The target was the glutathione-regulated potassium-efflux system ancillary protein KefF from Andreprevotia.

Target sequence: MKNLILLSHPHLATSHAHTLIVDQIKDLPDTVIHHLEGLYPDGQIDAESEQAACTRAERIVMAFPFWWHSTPPMLKHWQDEVLTEGWAYGSDGGRALSGKLLQLVLTTGGAQYRPGDDPHFQPAALLRPLQATALLCGMNYAEPLILPNIVHPRDHALHEDEENRILAFAEQLQALLEAP

Starting minibinder sequence: KKKKKYSKKALKLLKIFRKEFKSSDEKLDKKIKKAKKKGDKEAAEEYKTLKKQLSKAQKYVSKKFESDDVSDSEALNLFKEFLFLIKINLANN

Backbone model:
């Protein structure tokens, strides 16, 4: 296994944007998707199974809608339960993730950030807690992949130009996952 | 008080949910057997883990539905999410 995708979305099956993205990549070789809310609907994360999956991966992807400048609760819960002392960090054997790549893949409700915009909303600043987590665990941190302007309610049809933009993003993600 | 009455749409999706779980569980048994025959211990263990995870998720969803603790729309969402979970985890990779 090369790519482990930690997908956190509370309503994945009814998100037209995220189902298009998932449909593009779910059949890729050496790629495994863990939809956290689906696998653990009772919230009881199997830390040993998740750690084993991380150990097999070279690239760990965190994929999520960036709501309220944060991850969905289940991805935070995953970090708390799986990134344990003595395994992910710490002085005695906490090197299990060392050298692996962390790739963030997120959608935002707002427009793409541009130079001159309010720096409080700069994506790098808002994502710094996740970057710090990667660095603490000895991971390499890749440039986040961001799809802006995803604001549609669940179960609404997409306009053709919106669908094409999402499909182009999904193709970009596929190319990234296929890269050495 | 009277039991909550689910819509025809929810009851139809419940039938699909039960059928797809049974099919996925049998498919995983075949994948485990095939991986063991090839000597691929890692693949066999991954499929066994997924089988346990899907079974636990299925039991949770079934229990929520049977408890009358969920609305019709919540029931529909629970079944849709589980069916999509099968779709993404039993792809041909």
């Amino acid at each position: 296994m090369k790519n482990l995708i930690l997908l956190s979305h509370p309503h994945l099956a009814t998100s037209h944007a995220h189902t298009l993205i998932v449909d593009q990549i779910k059949d890729l070789p050496d790629t495994v998707i863990h939809h956290l809310e689906g696998l653990y609907p009772d919230g009881q994360i199997d830390a040993e199974s998740e750690q084993a999956a991380c150990t097999r991966a070279e690239r760990i992807v965190m994929a999520f809608p960036f709501w309220w400048h944060s991850t969905p609760p289940m991805l935070k819960h995953w970090q708390d339960e799986v990134l344990t002392e003595g395994w992910a960090y710490g002085s005695d054997g906490g090197r299990a993730l060392s050298g692996k790549l962390l790739q963030l893949v997120l959608t935002t409700g707002g427009a793409q950030y541009r130079p001159g915009d309010d720096p409080h909303f700069q994506p790098a600043a808002l994502l710094r807690p996740l970057q710090a987590t990667a660095l603490l665990c000895g991971m390499n941190y890749a440039e986040p992949l961001i799809l802006p302007n995803i604001v549609h309610p669940r179960d609404h049809a997409l306009h053709e130009d919106e669908e094409n933009r999402i499909l182009a993003f999904a193709e970009q993600l596929q190319a990234l996952l296929e890269a050495p | 008080k009277k039991k909550k009455k689910y819509s025809k749409k929810a009851l139809k999706l419940l039938k699909i949910f039960r059928k797809e779980f049974k099919s996925s569980d049998e498919k995983l048994d075949k994948k485990i057997k095939k991986a063991k025959k090839k000597g691929d211990k890692e693949a066999a263990e991954e499929y066994k883990t997924l089988k346990k995870q899907l079974s636990k998720a299925q039991k949770y969803v079934s229990k929520k539905f049977e408890s009358d603790d969920v609305s019709d729309s919540e029931a529909l969402n629970l079944f849709k999410e589980f069916l999509f979970l099968i779709k993404i985890n039993l792809a041909n990779n």

All structures and effects on binding were inferred from computational predictions, not measured.

## Mutant 1: Glu42→Asp/Val61→Ile

In the starting binder, Glu42 of helix 2 formed a salt bridge with target Arg56, while Val61 had no consistent contact. The mutant was expected to be a stronger binder and became the reference. Asp42 lay against Arg56 without the bridge, Ile61 reached target Pro41, and binder Asn77 gained a hydrogen bond to target His11. Isoleucine's extra carbon may have improved packing on the proline ring, although neither swap was tested alone.

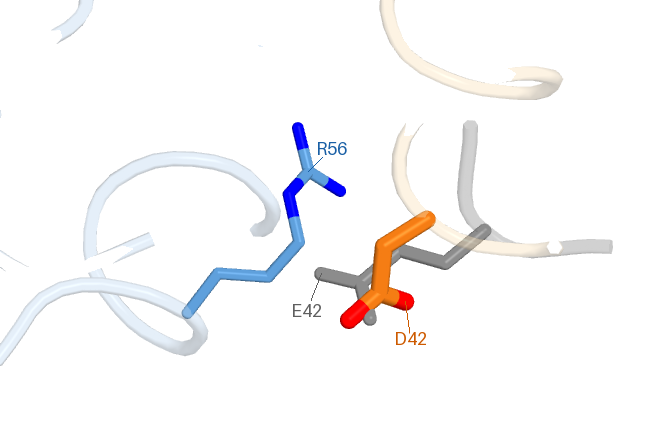
Glu42→Asp beside target Arg56, with the old side chain gray, the new one orange and the target blue. Only one of the repeated predictions is pictured each time, with dashes for its possible hydrogen bonds; only those that persist from model to model count as bonds in the text.

## Mutant 2: Tyr60→Phe/Leu85→Phe

Binder Tyr60, on helix 2, rested on target Pro41 and Asp42; Leu85, on helix 3, covered target Gly38 and Leu39. These swaps were expected to hurt greatly. Both phenylalanines kept the same partners, but binder Gln53 traded its hydrogen bond to target Tyr40 for simple packing. A rigid ring at 85 may have fitted poorly, or the tyrosine hydroxyl may have mattered.

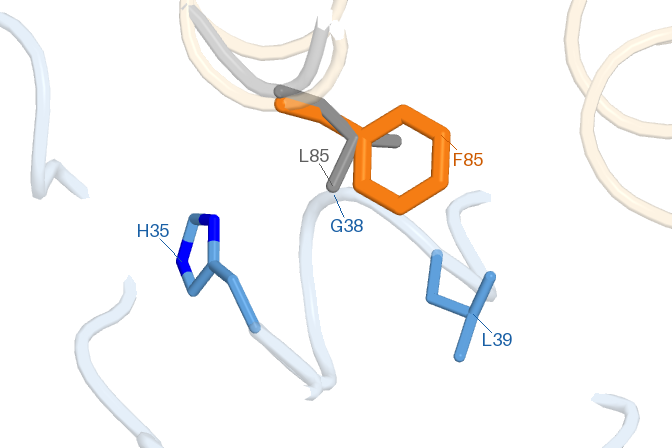
Leu85→Phe with target His35, Gly38 and Leu39.

## Mutant 3: Glu46→Met/Glu81→Asp

Binder Glu46 made a salt bridge with target Arg56. On helix 3, Glu81 lay along the target's His11–Ala13 loop, hydrogen-bonding to the backbone of Leu12 and Ala13. Predicted binding hardly changed, and the reference stayed. Met46 only grazed the target, whereas Asp81 kept the backbone bonds and packed against target His35. The salt bridge therefore seemed dispensable.

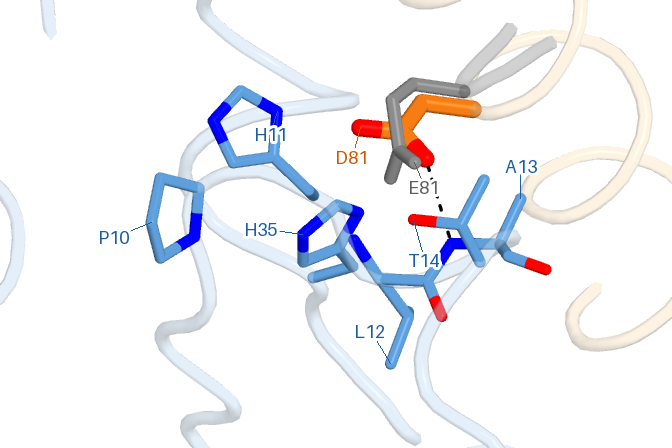
Glu81→Asp with target Pro10 through Thr14 and His35.

## Mutant 4: Ala57→Leu/Glu81→Asp

The small Ala57 of binder helix 2 sat against target Pro41, and binder Glu81 held the backbone of the target's His11 loop. The result was expected to be a much weaker binder. Leu57 still met Pro41, but Asp81 lost the backbone bonds, and binder Asn77, Phe84 and Leu85 also lost contacts. Because Asp81 had been tolerated in mutant 3, leucine was the likelier cause, perhaps by wedging the surfaces apart.

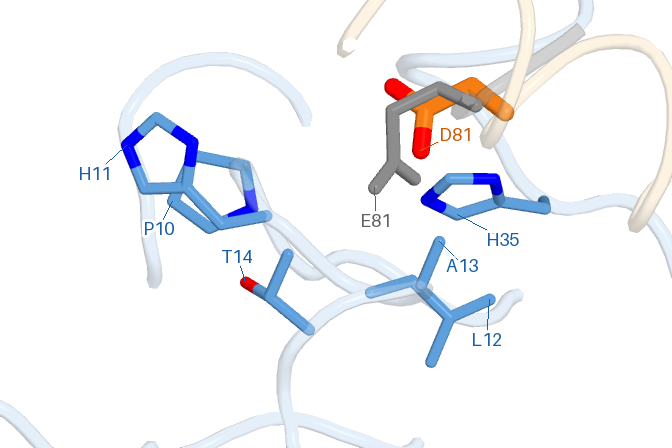
Glu81→Asp beside the target's Pro10–Thr14 loop and His35.

## Mutant 5: Lys52→Arg/Leu78→Ser/Ala91→Gln

These binder residues only brushed the target: Lys52 at Asp46, Leu78 at Pro41, and Ala91 at Lys26 and Asp27. The swaps were expected neither to help nor to hurt, and were not kept. Arg52 formed a salt bridge with target Asp46 and a hydrogen bond to target Ser49, while Ser78 and Gln91 made little or no contact. The new polar contacts may merely have replaced equally good ones with water.

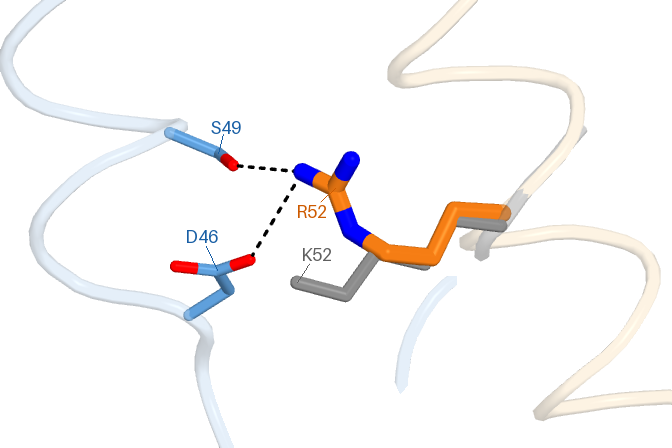
Lys52→Arg with target Asp46 and Ser49.

## Mutant 6: Tyr60→His/Ile61→Leu/Ala91→Gly

Binder Tyr60 and Ile61 both leaned on target Pro41, the tyrosine also on target Asp42. Ala91, in a binder loop, skimmed target Lys26 and Asp27. Weaker binding was expected of this mutant. His60 and Leu61 kept their neighbors, and His60 added a hydrogen bond to the Pro41 backbone, but Gly91 fell out of contact and binder Asn77 lost its bond to target His11. A smaller, more polar ring may have covered the proline less well, though the swaps could not be separated.

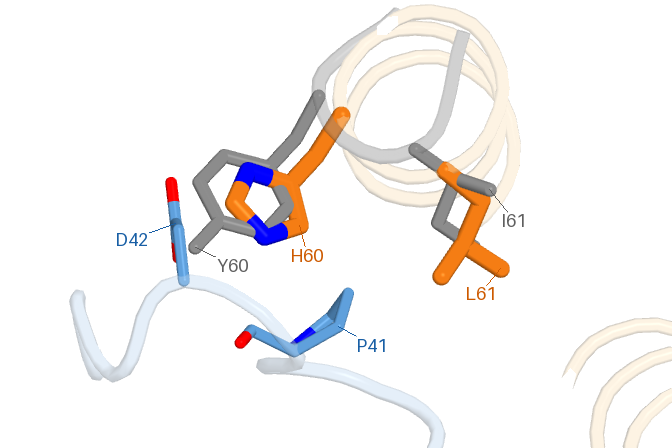
Tyr60→His/Ile61→Leu with target Pro41 and Asp42.

## Mutant 7: Asn77→Arg/Leu78→Trp/Lys80→Arg

On binder helix 3, Asn77 hydrogen-bonded to target His11, Leu78 grazed target Pro41, and Lys80 just reached target Ala13 and Thr14. The mutant was expected to bind about as well as the reference, which was retained. Arg77 kept the His11 bond, packed against that ring and bonded to the backbone of target Pro10. Trp78 found no stable partner and Arg80 stayed peripheral, so much of the added bulk apparently went unused.

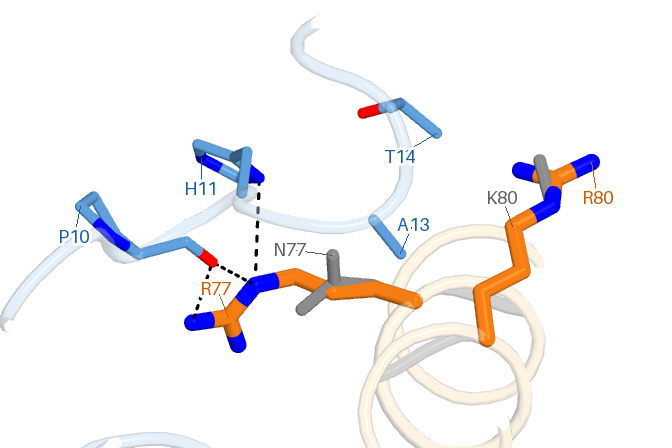
Asn77→Arg/Lys80→Arg with target Pro10, His11, Ala13 and Thr14.

## Mutant 8: Thr49→Ala/Gln53→His/Asn77→Gln

Binder Thr49 lightly touched target Ser49. Binder Gln53 lay on target Leu39 and hydrogen-bonded to target Tyr40, while binder Asn77 bonded to target His11. Together the swaps were expected to help, and this mutant became the reference. His53 packed against target Tyr40 and Asp46 and hydrogen-bonded to the aspartate; Ala49 and Gln77 preserved the earlier contacts. Histidine, offering both a flat face and a hydrogen-bond donor, plausibly suited this site, but its share of the gain was not isolated.

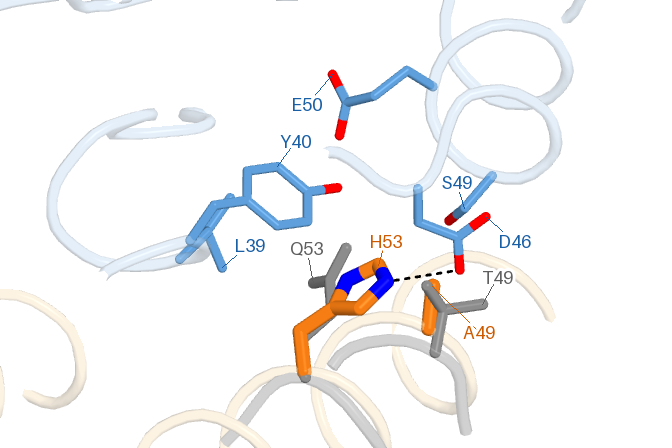
Gln53→His/Thr49→Ala with target Leu39, Tyr40, Asp46, Ser49 and Glu50.

## Mutant 9: Gln58→Phe/Leu85→Ala

Binder Gln58 had no regular partner, whereas Leu85 covered target Gly38 and Leu39. This pair was expected to hurt. Phe58 stayed off the interface, and Ala85 reached only Gly38. Binder Leu54 picked up Leu39 and binder Glu81 engaged target His35, but these contacts apparently could not replace the lost leucine.

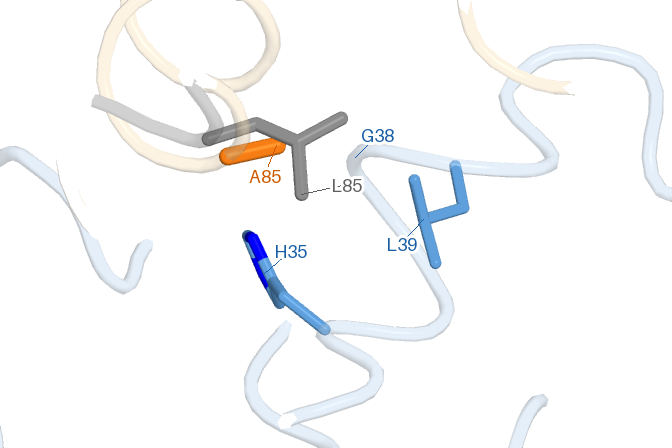
Leu85→Ala with target His35, Gly38 and Leu39.

## Mutant 10: Glu81→Asn/Asn89→Ile

Binder Glu81 bonded to the backbone of target Leu12 and Ala13, and binder Asn89 grazed target Ile33. No appreciable change in binding was expected, so the reference stood. Asn81 kept those bonds and added one to the backbone of target Pro10, while Ile89 skimmed target Leu39. Binder His53 switched its hydrogen bonding from target Asp46 to Tyr40 and Ser49. Position 81 apparently did not need a charge to hold the loop.

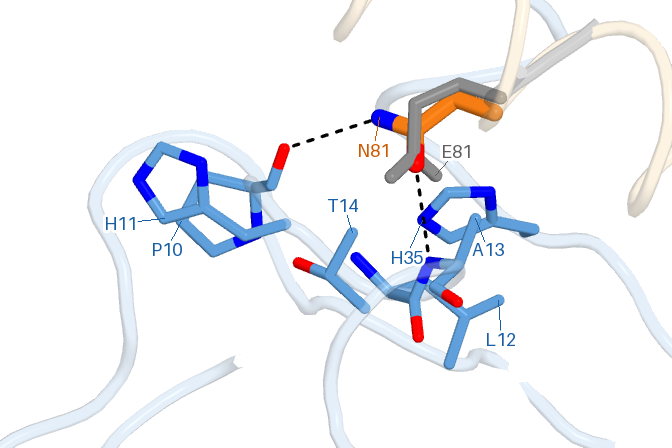
Glu81→Asn with target Pro10 through Thr14 and His35.

## Mutant 11: Glu81→Asn/Phe84→Ala/Asn89→Ile

The preceding swaps were joined by one at binder Phe84, whose ring lay among target Leu12, Ala13, Thr19 and Val22. The combination was expected to be a weaker binder than the reference. Ala84 reached only Leu12, Asn81 bonded only to target Pro10, and binder Lys87 lost its salt bridge to target Asp23. Comparison with mutant 10 suggested that removing the ring was costly in this background, probably because it uncovered a largely hydrophobic patch.

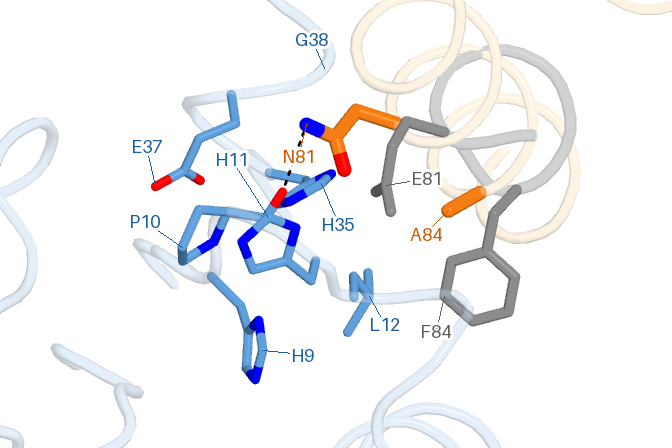
Glu81→Asn/Phe84→Ala with target His9 through Leu12, His35, Glu37 and Gly38.

## Mutant 12: Glu45→Phe/Leu85→Trp/Asn93→Leu

In the binder, Glu45 brushed target Arg56, Leu85 sat on target Gly38 and Leu39, and the terminal Asn93 had no lasting contact. The swaps were expected to hurt severely. The binder could not be placed reliably on the target, so contacts offered no explanation. Crowding by Trp85 was one possibility, consistent with the phenylalanine in mutant 2.

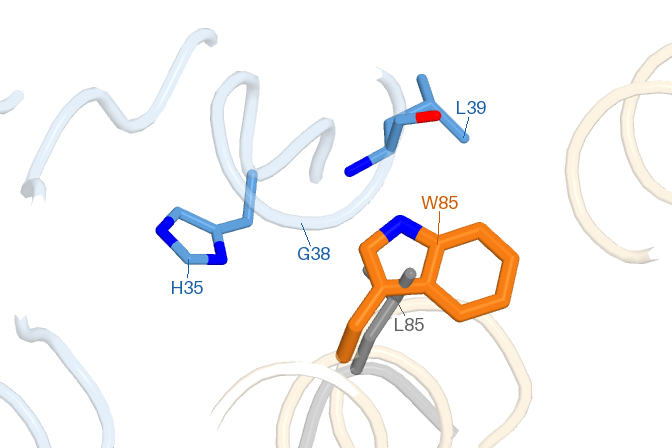
Leu85→Trp with target His35, Gly38 and Leu39.

## Mutant 13: Leu85→Ala/Leu90→Val

Binder Leu85, the partner of target Gly38 and Leu39, was shortened along with Leu90, which made no consistent contact. A weaker binder was expected. Ala85 again lost Leu39 to binder Leu54, and binder His53 bonded to target Ser49 instead of Asp46. Ala85 had now fared poorly with different companion swaps, which strengthened the inference that leucine's reach mattered.

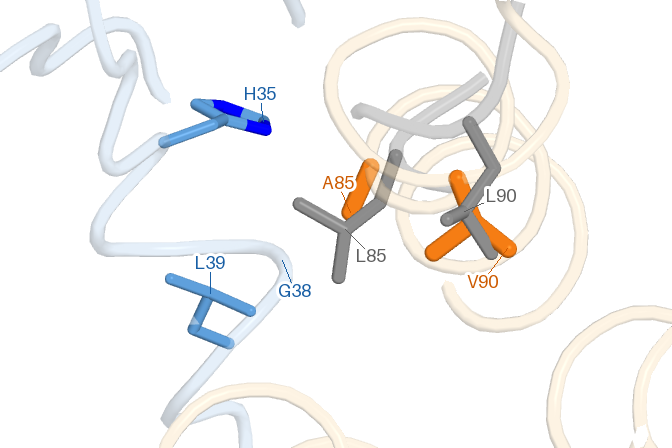
Leu85→Ala/Leu90→Val with target His35, Gly38 and Leu39.

## Mutant 14: Glu81→Asn/Phe84→Ala

In the reference, Glu81 held the target's His11 loop and Phe84 covered the patch running from target Leu12 to Val22. The swaps were expected to be roughly neutral and were not carried forward. Asn81 bonded to the backbone of target Pro10 and lay against target His35 and Glu37. Ala84 scarcely reached the target, and binder Lys87 lost its salt bridge. New contacts from binder Gln77 to target Pro10 and His11 might have compensated, but mutant 11 had those too, so the contacts did not explain why the two differed.

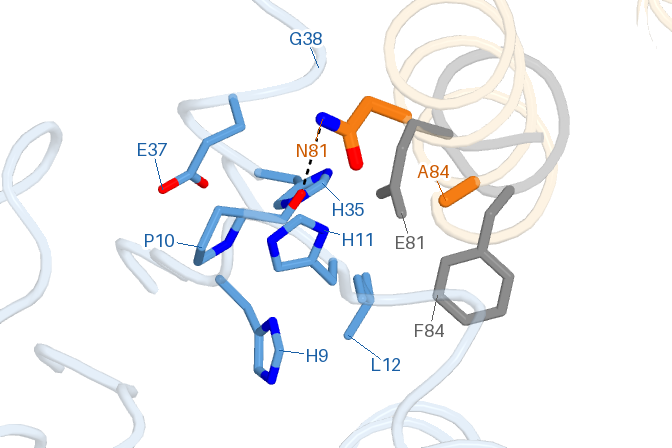
Glu81→Asn/Phe84→Ala beside target Pro10, His11, Leu12, His35 and Glu37.

## Mutant 15: Asp42→Glu/Ala57→Val/Asn93→Ile

Binder Asp42 touched target Arg56, Ala57 abutted target Pro41, and Asn93 had no regular partner. This mutant was expected to be a far weaker binder. Val57 remained on Pro41, but neither Glu42 nor Ile93 held a contact. Binder Glu46 lost target Val32 and His34, and binder Lys52 lost the salt bridge that it made to target Asp46 in this reference. As in mutant 4, extra bulk at 57 may have pushed helix 2 away.

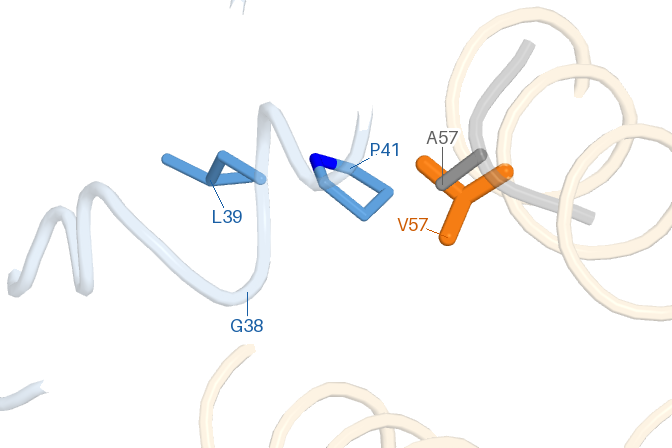
Ala57→Val with target Gly38, Leu39 and Pro41.

## Mutant 16: Phe84→Glu/Leu85→Lys

Binder Phe84 and Leu85 together covered target surface that included Leu12, Val22 and Leu39. Making both charged was expected to hurt greatly. The binder shifted, leaving Glu84 on target Ala13 and Lys85 on target His35 and Gly38, while binder Glu81 released target His11 and Leu12. This largely nonpolar surface probably could not repay the cost of stripping water from charged groups.

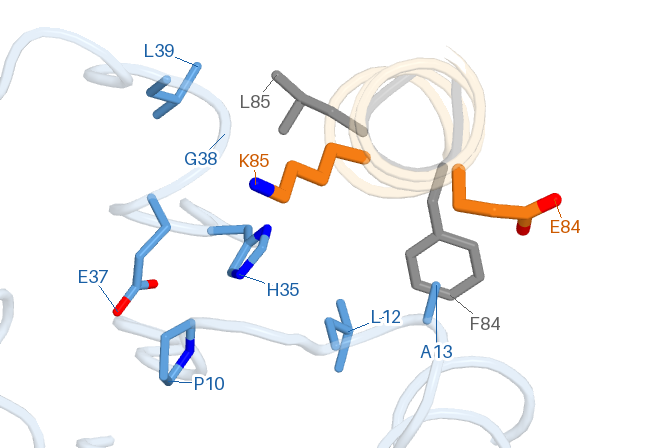
Phe84→Glu/Leu85→Lys with target Leu12, Ala13, His35, Gly38 and Leu39.

## Mutant 17: Leu50→Met/Phe84→Pro/Lys87→Met

In the binder, Leu50 grazed target Leu39, Phe84 occupied the patch around target Leu12, and Lys87 paired with target Asp23. A much weaker binder was expected. No dependable arrangement of the complex emerged, so new contacts could not be assigned. Proline lacks the backbone NH that a helix uses for hydrogen bonding and may have distorted helix 3, although the other swaps could have contributed.

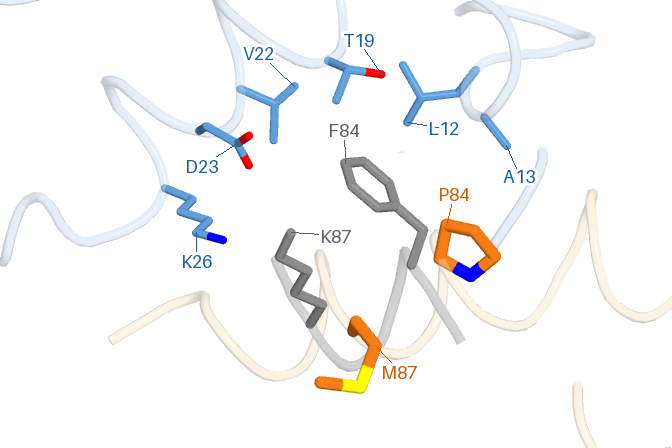
Phe84→Pro/Lys87→Met with target Leu12, Ala13, Thr19, Val22, Asp23 and Lys26.

## Mutant 18: Phe84→Trp/Ile88→Met

Binder Phe84 contacted target Leu12, Ala13, Thr19 and Val22; one helical turn along, Ile88 rested on target Val22 and Lys26. The swaps were expected to hurt. Trp84 gave up Leu12 for target Asp23, and Met88 gave up Lys26 for target Ile33 and His35. Both positions remained hydrophobic, so a poorer match of shape was the likely reason.

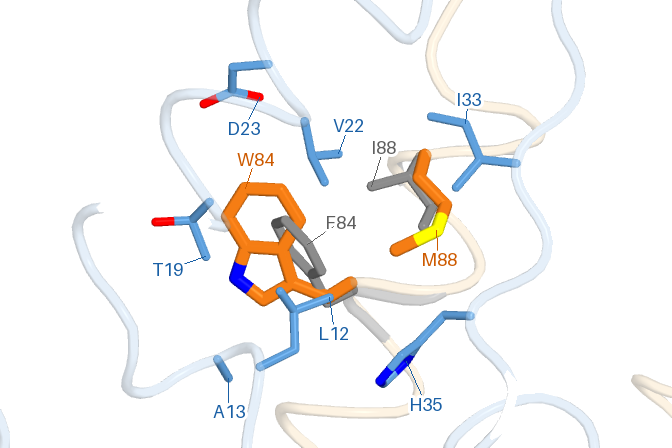
Phe84→Trp/Ile88→Met with target Leu12, Ala13, Thr19, Val22, Asp23, Ile33 and His35.

## The final design and its lessons

Mutant 8 was the best design overall. It carried Glu42→Asp/Thr49→Ala/Gln53→His/Val61→Ile/Asn77→Gln, had a confidently predicted interface, and was expected to be a far stronger binder than the starting design.

Final sequence: KKKKKYSKKALKLLKIFRKEFKSSDEKLDKKIKKAKKKGDKDAAEEYKALKKHLSKAQKYISKKFESDDVSDSEALQLFKEFLFLIKINLANN

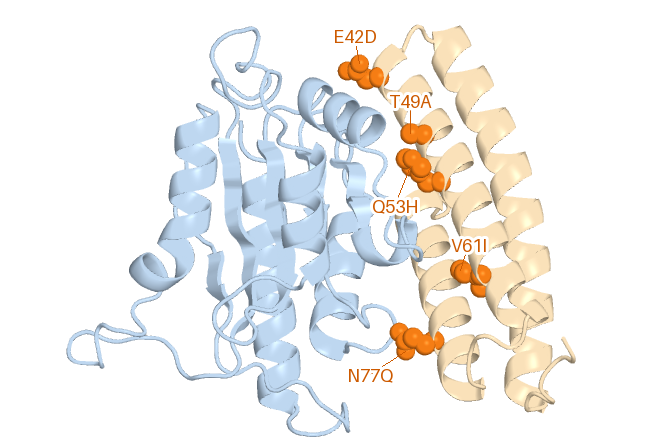
The final complex, with the target pale blue, the binder pale orange and side chains that differ from the start as orange spheres.

On binder helix 2, the predictions favored a small Ala57 and an aromatic Tyr60 against target Pro41, with His53 at target Tyr40 and Asp46. Like His53, the binder's Asp42, Ala49, Ile61 and Gln77 were favored only as parts of combinations. Salt bridges seemed secondary: mutants that removed one at target Arg56 or Asp23, or added one at target Asp46, could leave expected binding about the same.

On binder helix 3, the predictions favored hydrogen-bonding side chains at 77 and 81, not necessarily charged, facing the target's Pro10–Ala13 loop. They also favored a medium-sized aliphatic Leu85 over target Gly38 and Leu39, with hydrophobic Phe84 and Ile88 around target Val22, although alanine at 84 was tolerated in one background. The binder changes they disfavored, each tested alongside other swaps, were added bulk at 57, alanine or aromatic rings at 85, charges at 84 and 85, and proline or tryptophan at 84.